Designing a minibinder against acetone carboxylase from Rothia

The surface this binder covers on Rothia acetone carboxylase combines an aromatic patch, built from strand and helix side chains, with loops rich in lysine and arginine. The binder has 79 residues and meets this surface mostly through its third helix. All structures and binding effects here are computed estimates that still need experimental confirmation.

The target sequence, which may be one domain of the enzyme: MGSLAGSSSPSLDICSRKGCHNEATYQILWNNPKVHTPERRKIWLACHEHVQWLENYLRERELWKQTLPFPQKS

The starting binder: GPGYSRATLLRILRDLLREARALVRKYPDNVYADYLRRLIREGERAIRNGASVAVLERIVDDLNNAIIMIGMEEAAKAQ

The two are predicted to dock like this:
């Protein structure tokens, strides 16, 4: 092991799009106001190729809050 | 911050169950459909059995996530 609690291991830090195995370089923070309190944040990981696709999906449904860099391990 | 009341969670749960049932009918072979069917049964039991706020919060969150994942997967297929 070696991963901290609540963090992704390197082998699990991949893009959230089904079938994609690219390393994630973004974290997309989202919230469904019909379900979540306003301060709650859910996180999807995204790679460079799919960050826009995942963002657009969430934006069209008014779920997106913020997209931030996702640092990879050194 | 503070979570929603039990009454609010039940209203949300009923709305999510309605949406989830429609999704499994529309996409019965989606990779997440079996998981969503299990969550639907769990939500129905929780209503019947008067589940606690903590249980309702978990089921609501899981249903919301699964509904979004099915939608995202189906949108990806349309490309």
């Amino acid at each position: 092991m070696g991963s901290l609690a609540g963090s992704s291991s390197p082998s699990l830090d991949i893009c959230s799009r089904k079938g994609c195995h690219n390393e994630a370089t973004y974290q997309i923070l989202w919230n469904n106001p019909k379900v979540h309190t306003p301060e709650r944040r859910k996180i999807w990981l995204a790679c460079h190729e799919h960050v826009q696709w995942l963002e657009n999906y969430l934006r069209e449904r008014e779920l997106w809050k913020q997209t931030l860099p996702f640092p990879q391990k050194s | 911050g503070p979570g929603y009341s039990r009454a609010t969670l039940l209203r949300i749960l009923r709305d999510l169950l309605r949406e989830a049932r429609a999704l499994v009918r529309k996409y019965p072979d989606n990779v997440y459909a079996d998981y969503l069917r299990r969550l639907i049964r769990e939500g129905e039991r929780a209503i019947r059995n008067g589940a606690s706020v903590a249980v309702l919060e978990r089921i609501v969150d899981d249903l919301n996530n699964a509904i979004i994942m099915i939608g995202m997967e189906e949108a990806a297929k349309a490309q």

On the binder's third helix, I68, M69, M72, A75 and A76 cover the patch formed by target W30, W44, W53, L54, Y57 and L63, while D61 and N64 make polar contacts. Binder I12 and L16 rest against target V35, binder Y4 lies along target H36 and T37, and binder V31 and E73 touch target K18. Every mutation is in the binder, and each trial is built on and compared with the incumbent, the best design so far.

Trial 1 is D61S, in the third helix. Incorporating it is predicted to reduce affinity. The aspartate hydrogen-bonds to target H36 and forms salt bridges with target R40 and K42. The variant cannot be placed reliably, but a short, neutral serine presumably makes a poor substitute for a carboxylate among these basic residues. D61 stays.

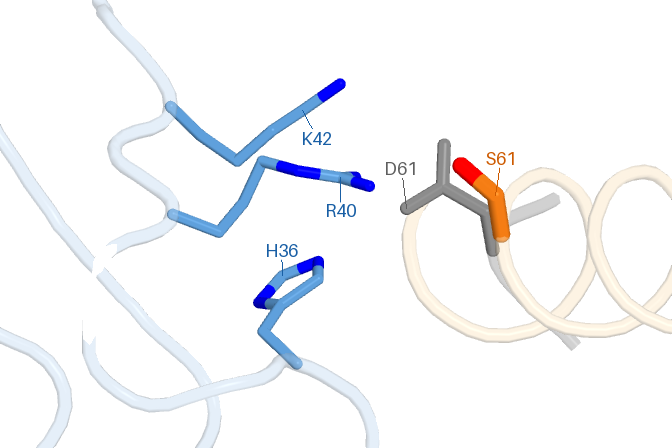
D61S beside target H36, R40 and K42, with the old side chain in gray, the new one in orange and the target's residues in blue. Throughout, dashed lines are the polar contacts of just the one model drawn; some don't hold up in repeat predictions, and the text doesn't count them.

Trial 2 combines N64Y and E73K in the third helix, and in the model the pair seems to hurt binding badly. Binder N64 hydrogen-bonds to target N32 and touches target V35, while binder E73 lies against target K18. No dependable structure emerges for the variant. Tyrosine may crowd the first site and lysine may be repelled at the second, but the effects cannot be separated, and neither mutation is kept.

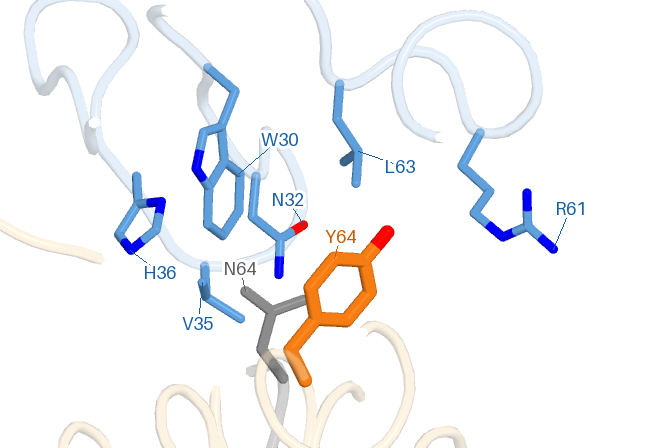
N64Y among target W30, N32, V35 and H36.

In trial 3, the computed verdict on I68V is essentially unchanged binding. From the third helix, the isoleucine contacts target W30, W44 and L63. Valine keeps those partners and adds target Y57, so a slightly smaller hydrophobic residue apparently serves about as well. With no gain, the incumbent stands.

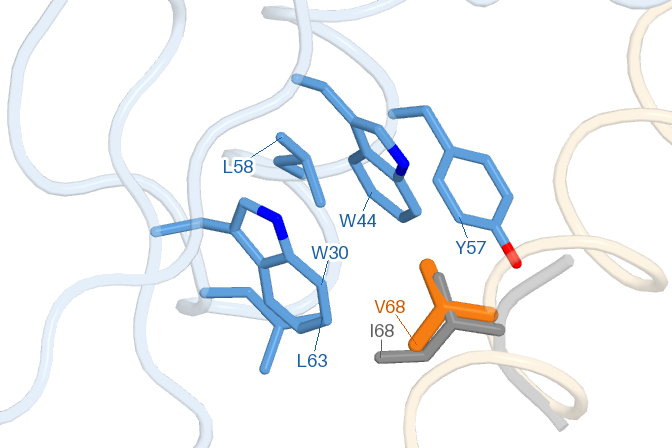
I68V facing target W30, W44, Y57 and L63.

The N64L variant of trial 4 is one to drop, as it is predicted to bind far worse. Leucine is close to asparagine in size but cannot make its hydrogen bond to target N32. The variant's placement is uncertain, so it is only an inference that a branched, nonpolar side chain fits poorly against this target loop.

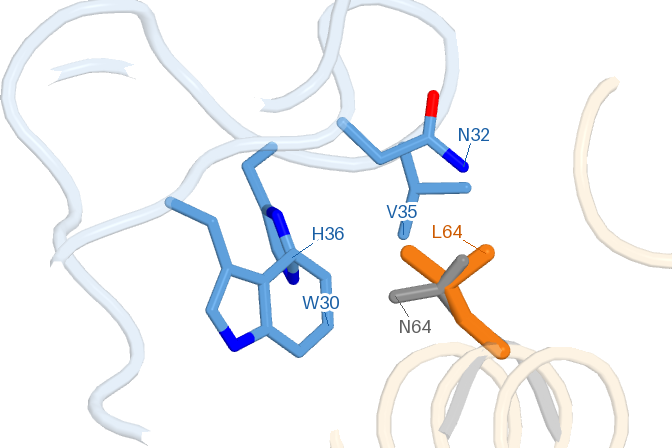
N64L laid onto the earlier design's pose, near target W30, N32, V35 and H36.

In trial 5, I12V makes the binder bind worse in the model. This first-helix residue contacts target V35 before and after, and binder Y4 now touches V35 as well, so no lost partner explains the result. Perhaps valine, one carbon smaller, fills the space less snugly. I12 stays.

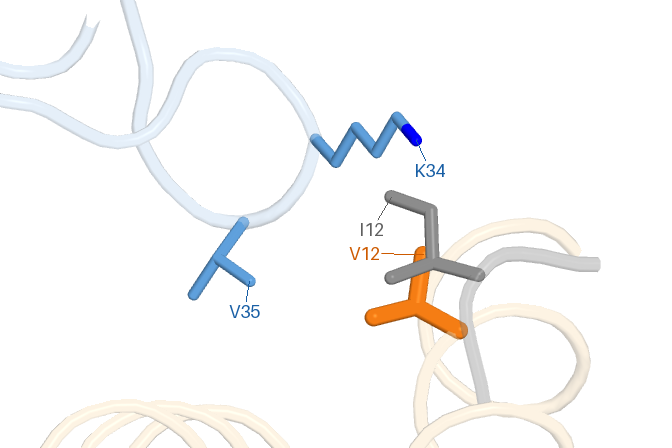
I12V next to target K34 and V35.

Introduced in trial 6, P2S leaves predicted affinity about where it is. Proline in the binder's N-terminal loop only grazes target T37, and serine does the same. Neither seems to contribute much to the interface, and the incumbent is retained.

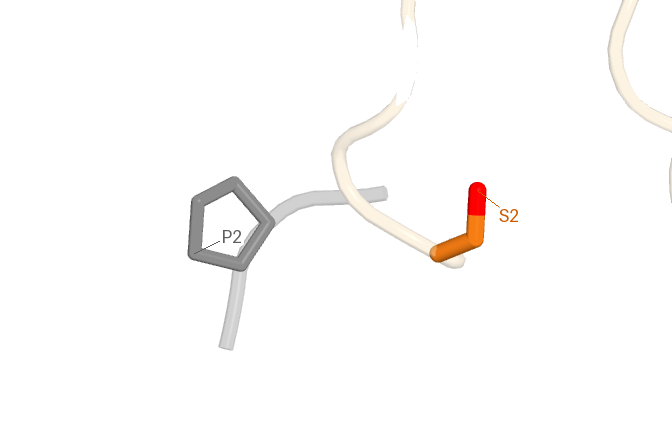
P2S with the old binder laid onto the new pose and no target residue close enough to be drawn.

Incorporating Q79G in trial 7 is not expected to alter affinity appreciably. Neither glutamine nor glycine holds a lasting contact from the binder's C-terminus. Elsewhere, binder D61 settles against target K42 and binder I68 gains a backbone hydrogen bond with target Y57, but these shifts bring no evident advantage. Q79 stays.

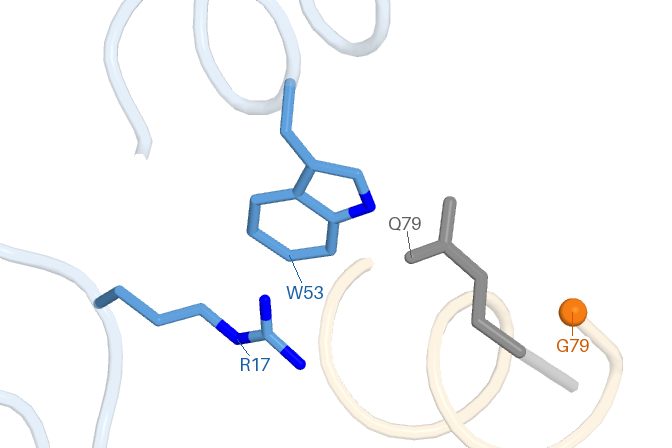
Q79G with target R17 and W53.

Trial 8, N64S, seems not to matter for modelled binding. Serine keeps the contact with target V35 and loses the hydrogen bond to target N32, while binder D61 gains some packing with target K42. The hydrogen bond therefore looks dispensable, and its loss alone is unlikely to explain the leucine result. A preference for a compact, polar residue fits better. The incumbent keeps N64.

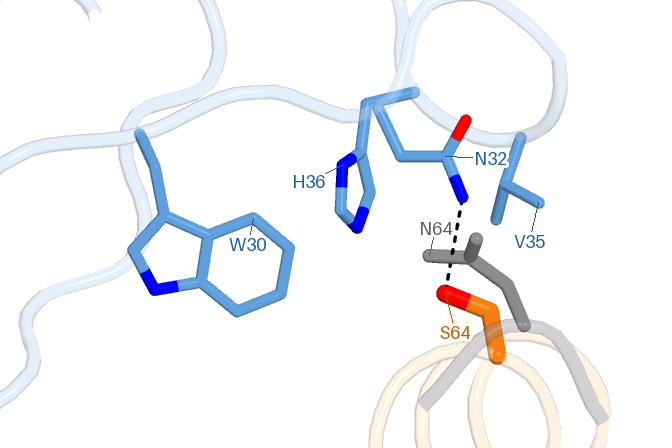
N64S beside target W30, N32, V35 and H36.

In trial 9, the verdict on Q79H is unchanged predicted binding. Histidine, like glutamine and glycine, finds no stable partner on the target, which suggests that the end of the chain lies outside the working interface. The mutation is set aside.

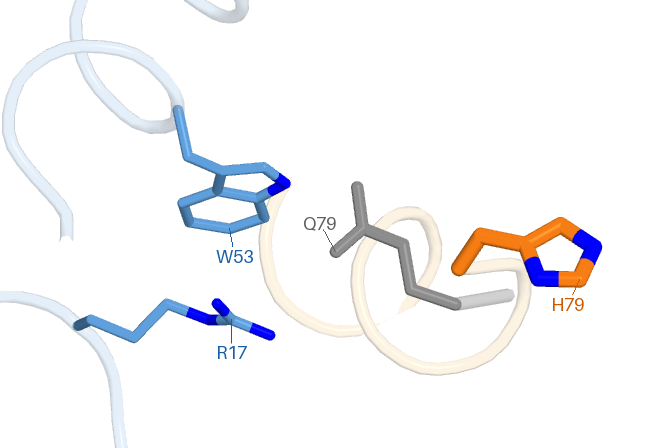
Q79H with target R17 and W53.

Trial 10 pairs I12K with N64Y, and the variant is dropped because it is computed to bind far worse. In the incumbent, both positions touch target V35, one from the first helix and one from the third. The new contacts are too uncertain to describe. A charge beside that valine and a large ring beside its loop could each do harm, and since N64Y appears here and in trial 2 with a second mutation, its own share is unknown.

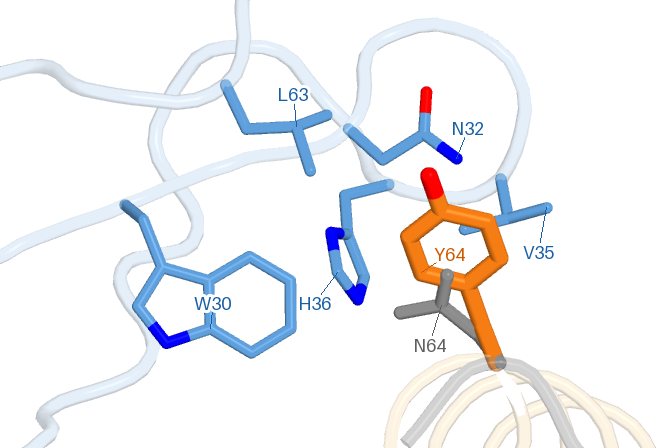
N64Y near target W30, N32, V35, H36 and L63.

In trial 11, Y35D is predicted to make the binder bind far better. The tyrosine, on the binder's second helix, has no consistent contact with the target, whereas aspartate forms a salt bridge with target K18. The likely benefit is that an idle position now offers a negative charge to a loop carrying target R17 and K18. This variant becomes the incumbent, and D35 is carried forward.

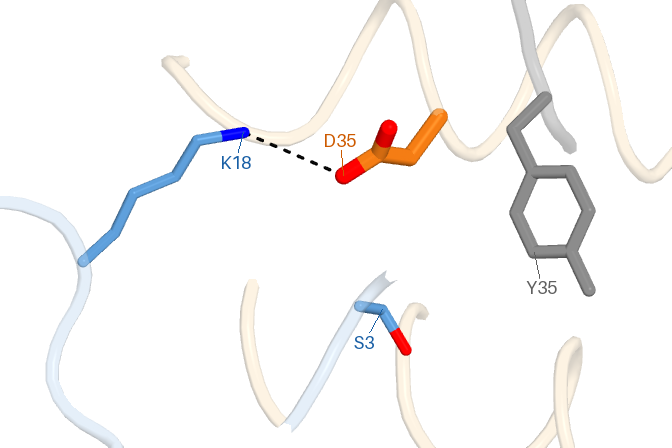
Y35D with target S3 and K18.

Introduced into the new incumbent in trial 12, G3N gives a computed affinity that is roughly conserved. Glycine in the N-terminal loop just brushes target T37, and asparagine makes no persistent contact. As at binder position 2, there appears to be little to lose. G3 stays.

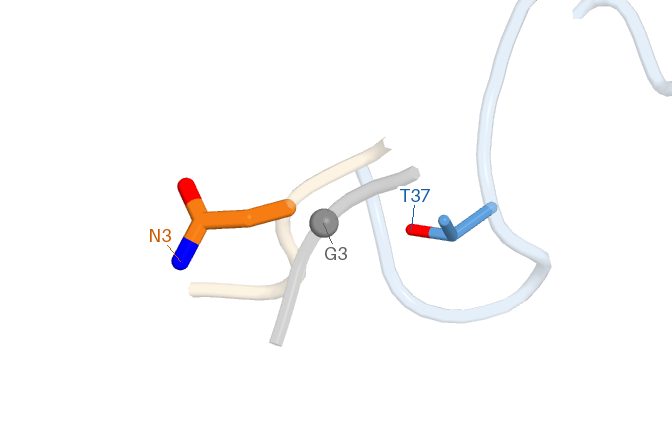
G3N near target T37.

Incorporating Y4T and I68R together in trial 13 is expected to reduce affinity sharply. Binder Y4 lies against target H36 and T37 and hydrogen-bonds to the H36 backbone, while I68 in this incumbent contacts target W30, W44, Y57 and L63. The variant has no trustworthy bound arrangement. Threonine probably lacks the tyrosine's reach, and arginine would bring a charge into a hydrophobic patch. Either or both could be responsible, and both are discarded.

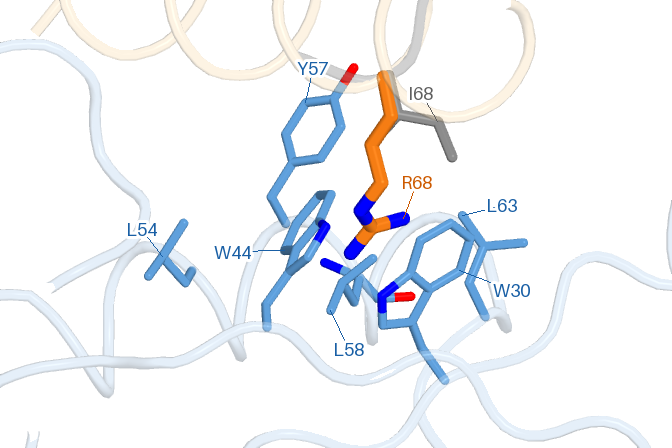
I68R laid onto the earlier design's pose, among target W30, W44, Y57 and L63.

Trial 14, V31K, seems to make little difference to predicted binding. Valine in this binder loop leans on target K18. Lysine keeps that contact and adds a hydrogen bond to the K18 backbone, but it also brings a positive charge close to target R17, and binder A75 loses touch with target Y57. The gains and costs may cancel, and V31 stays.

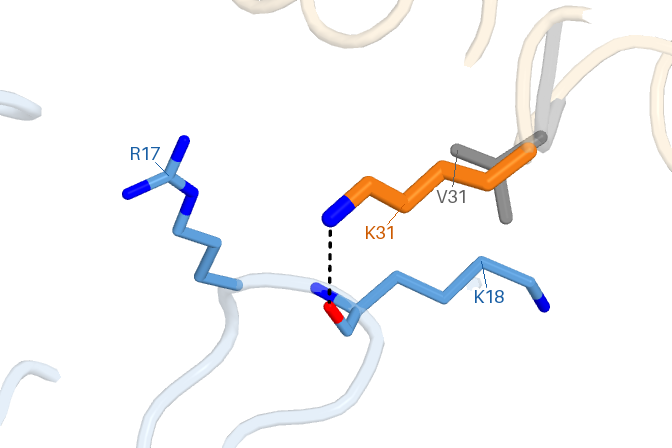
V31K beside target R17 and K18.

In trial 15, the computed verdict on I68L is improved binding. Leucine contacts target W30, W44, Y57 and L63, just as isoleucine does, and adds a backbone hydrogen bond with Y57, while binder A75 loses its Y57 contact. That hydrogen bond also appears in trial 7 without benefit, so the gain may owe more to shape, since leucine branches farther from the backbone and suits a helix well. L68 joins D35 in the incumbent.

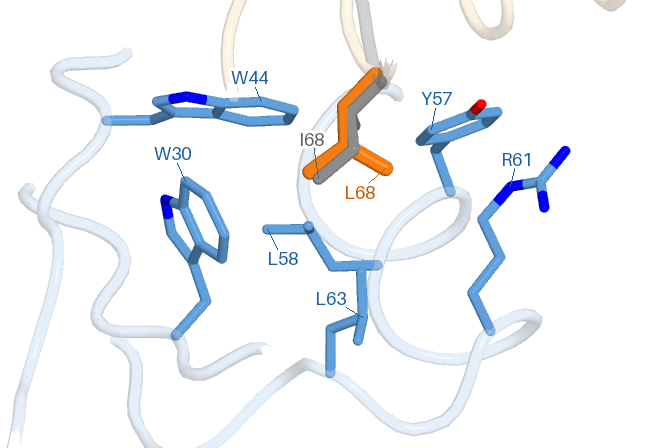
I68L facing target W30, W44, Y57 and L63.

The L68Y variant of trial 16 shows no real gain or loss in predicted binding. Tyrosine retains leucine's partners and the backbone hydrogen bond. Nearby, binder M72 trades target W44 for R17, and binder A75 picks up target W53 and Y57. The patch seems able to accommodate an aromatic ring with some rearrangement, but the incumbent keeps L68.

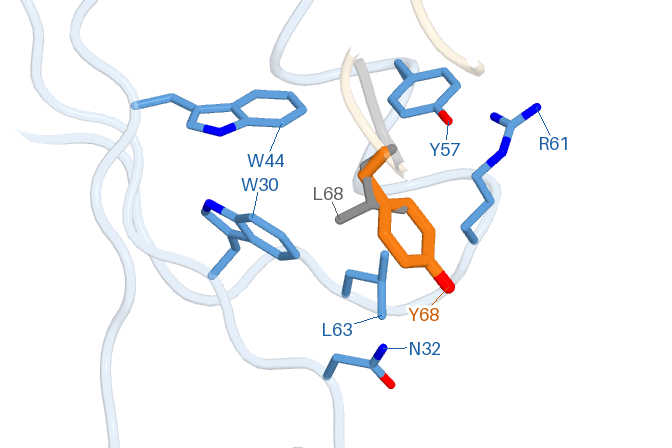
L68Y among target W30, W44, Y57 and L63.

In trial 17, V31S and L68V together make the binder bind worse in the model. Serine only skims target K18, and the contacts of binder Y32 with K18, backbone hydrogen bond included, disappear along with the salt bridge from binder D35. V68 keeps target W30, W44 and the backbone hydrogen bond, but no longer nestles against target Y57 or L63. New contacts from binder M72, E73 and A75 to target R17, K18 and W53, respectively, apparently do not compensate. Either mutation could account for the decline, and neither is kept.

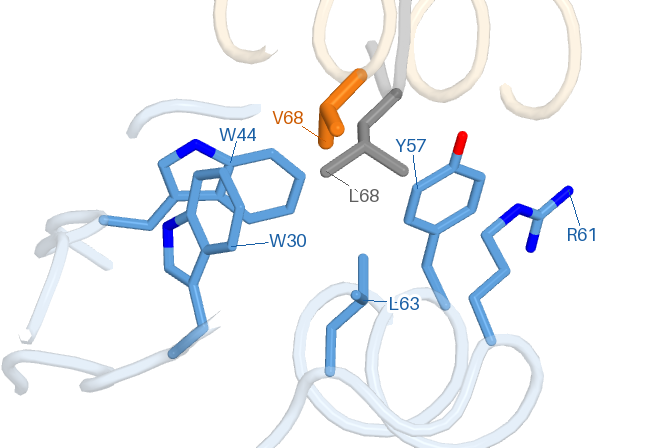
L68V with target W30, W44, Y57 and L63.

Introduced in trial 18, N65L gives a predicted affinity that is severely compromised. The asparagine, on the third helix, hydrogen-bonds to target W44. Leucine replaces that bond with nonpolar contacts to target A5, W30 and W44, and binder A75 regains target Y57. The added packing looks attractive, but it may leave the tryptophan's polar group covered and without a partner, which is generally costly. N65 stays.

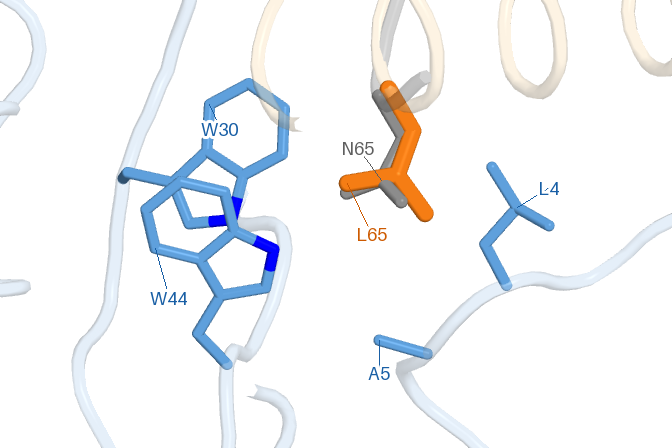
N65L near target L4, A5, W30 and W44.

Incorporating I70F and M72A in trial 19 is predicted to boost affinity. Both sit on the third helix, where position 70 makes no sustained target contact before or after. Binder M72 contacts target W44, W53, L54 and Y57 and has a backbone hydrogen bond with Y57, whereas alanine keeps only the packing with W53 and Y57. Meanwhile, binder M69 reaches target L54 and binder A75 regains target Y57. The smaller residue may let the helix settle, or phenylalanine may act within the binder, but neither is tested alone. Both are carried forward.

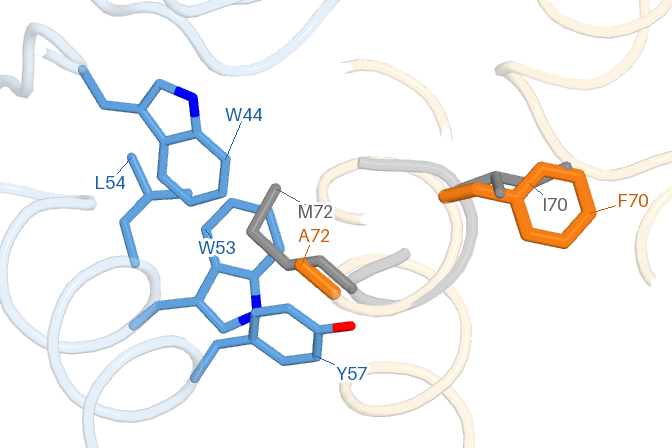
M72A and I70F with target W44, W53, L54 and Y57.

The best design overall carries Y35D, I68L, I70F and M72A. Its interface is modelled with confidence, and it is predicted to bind far better than the starting binder.

Its sequence: GPGYSRATLLRILRDLLREARALVRKYPDNVYADDLRRLIREGERAIRNGASVAVLERIVDDLNNAILMFGAEEAAKAQ

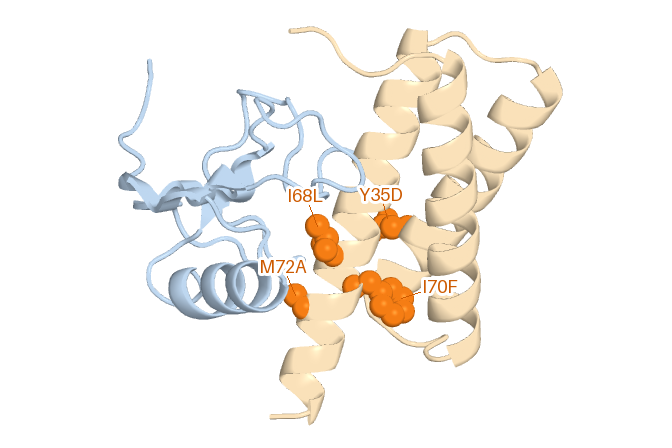
The whole final complex, with the target in pale blue, the binder in pale orange and the side chains that differ from the start as orange spheres.

Against this target, the predictions favor acidic side chains facing the basic residues: binder D35 for target K18, and binder D61 for target R40 and K42. In the final model, binder E73 also pairs with target R17, while binder V31 and Y32 lie against target K18. Over the aromatic patch, they favor leucine or tyrosine at binder position 68 ahead of isoleucine or valine, supported by M69, A75 and A76. Alanine at binder position 72 is favored in combination with F70.

The predictions also favor keeping binder N65 as a hydrogen-bond partner for target W44, a compact polar residue such as asparagine or serine at binder position 64, and isoleucine at binder position 12 against target V35. They argue against leucine at binder position 64 or 65 and against serine at 61. On the weaker evidence of paired mutations, they also discourage shortening binder Y4, placing tyrosine at 64, or putting a positive charge at 12, 68 or 73. Binder positions 2, 3 and 79 appear indifferent to the substitutions tried.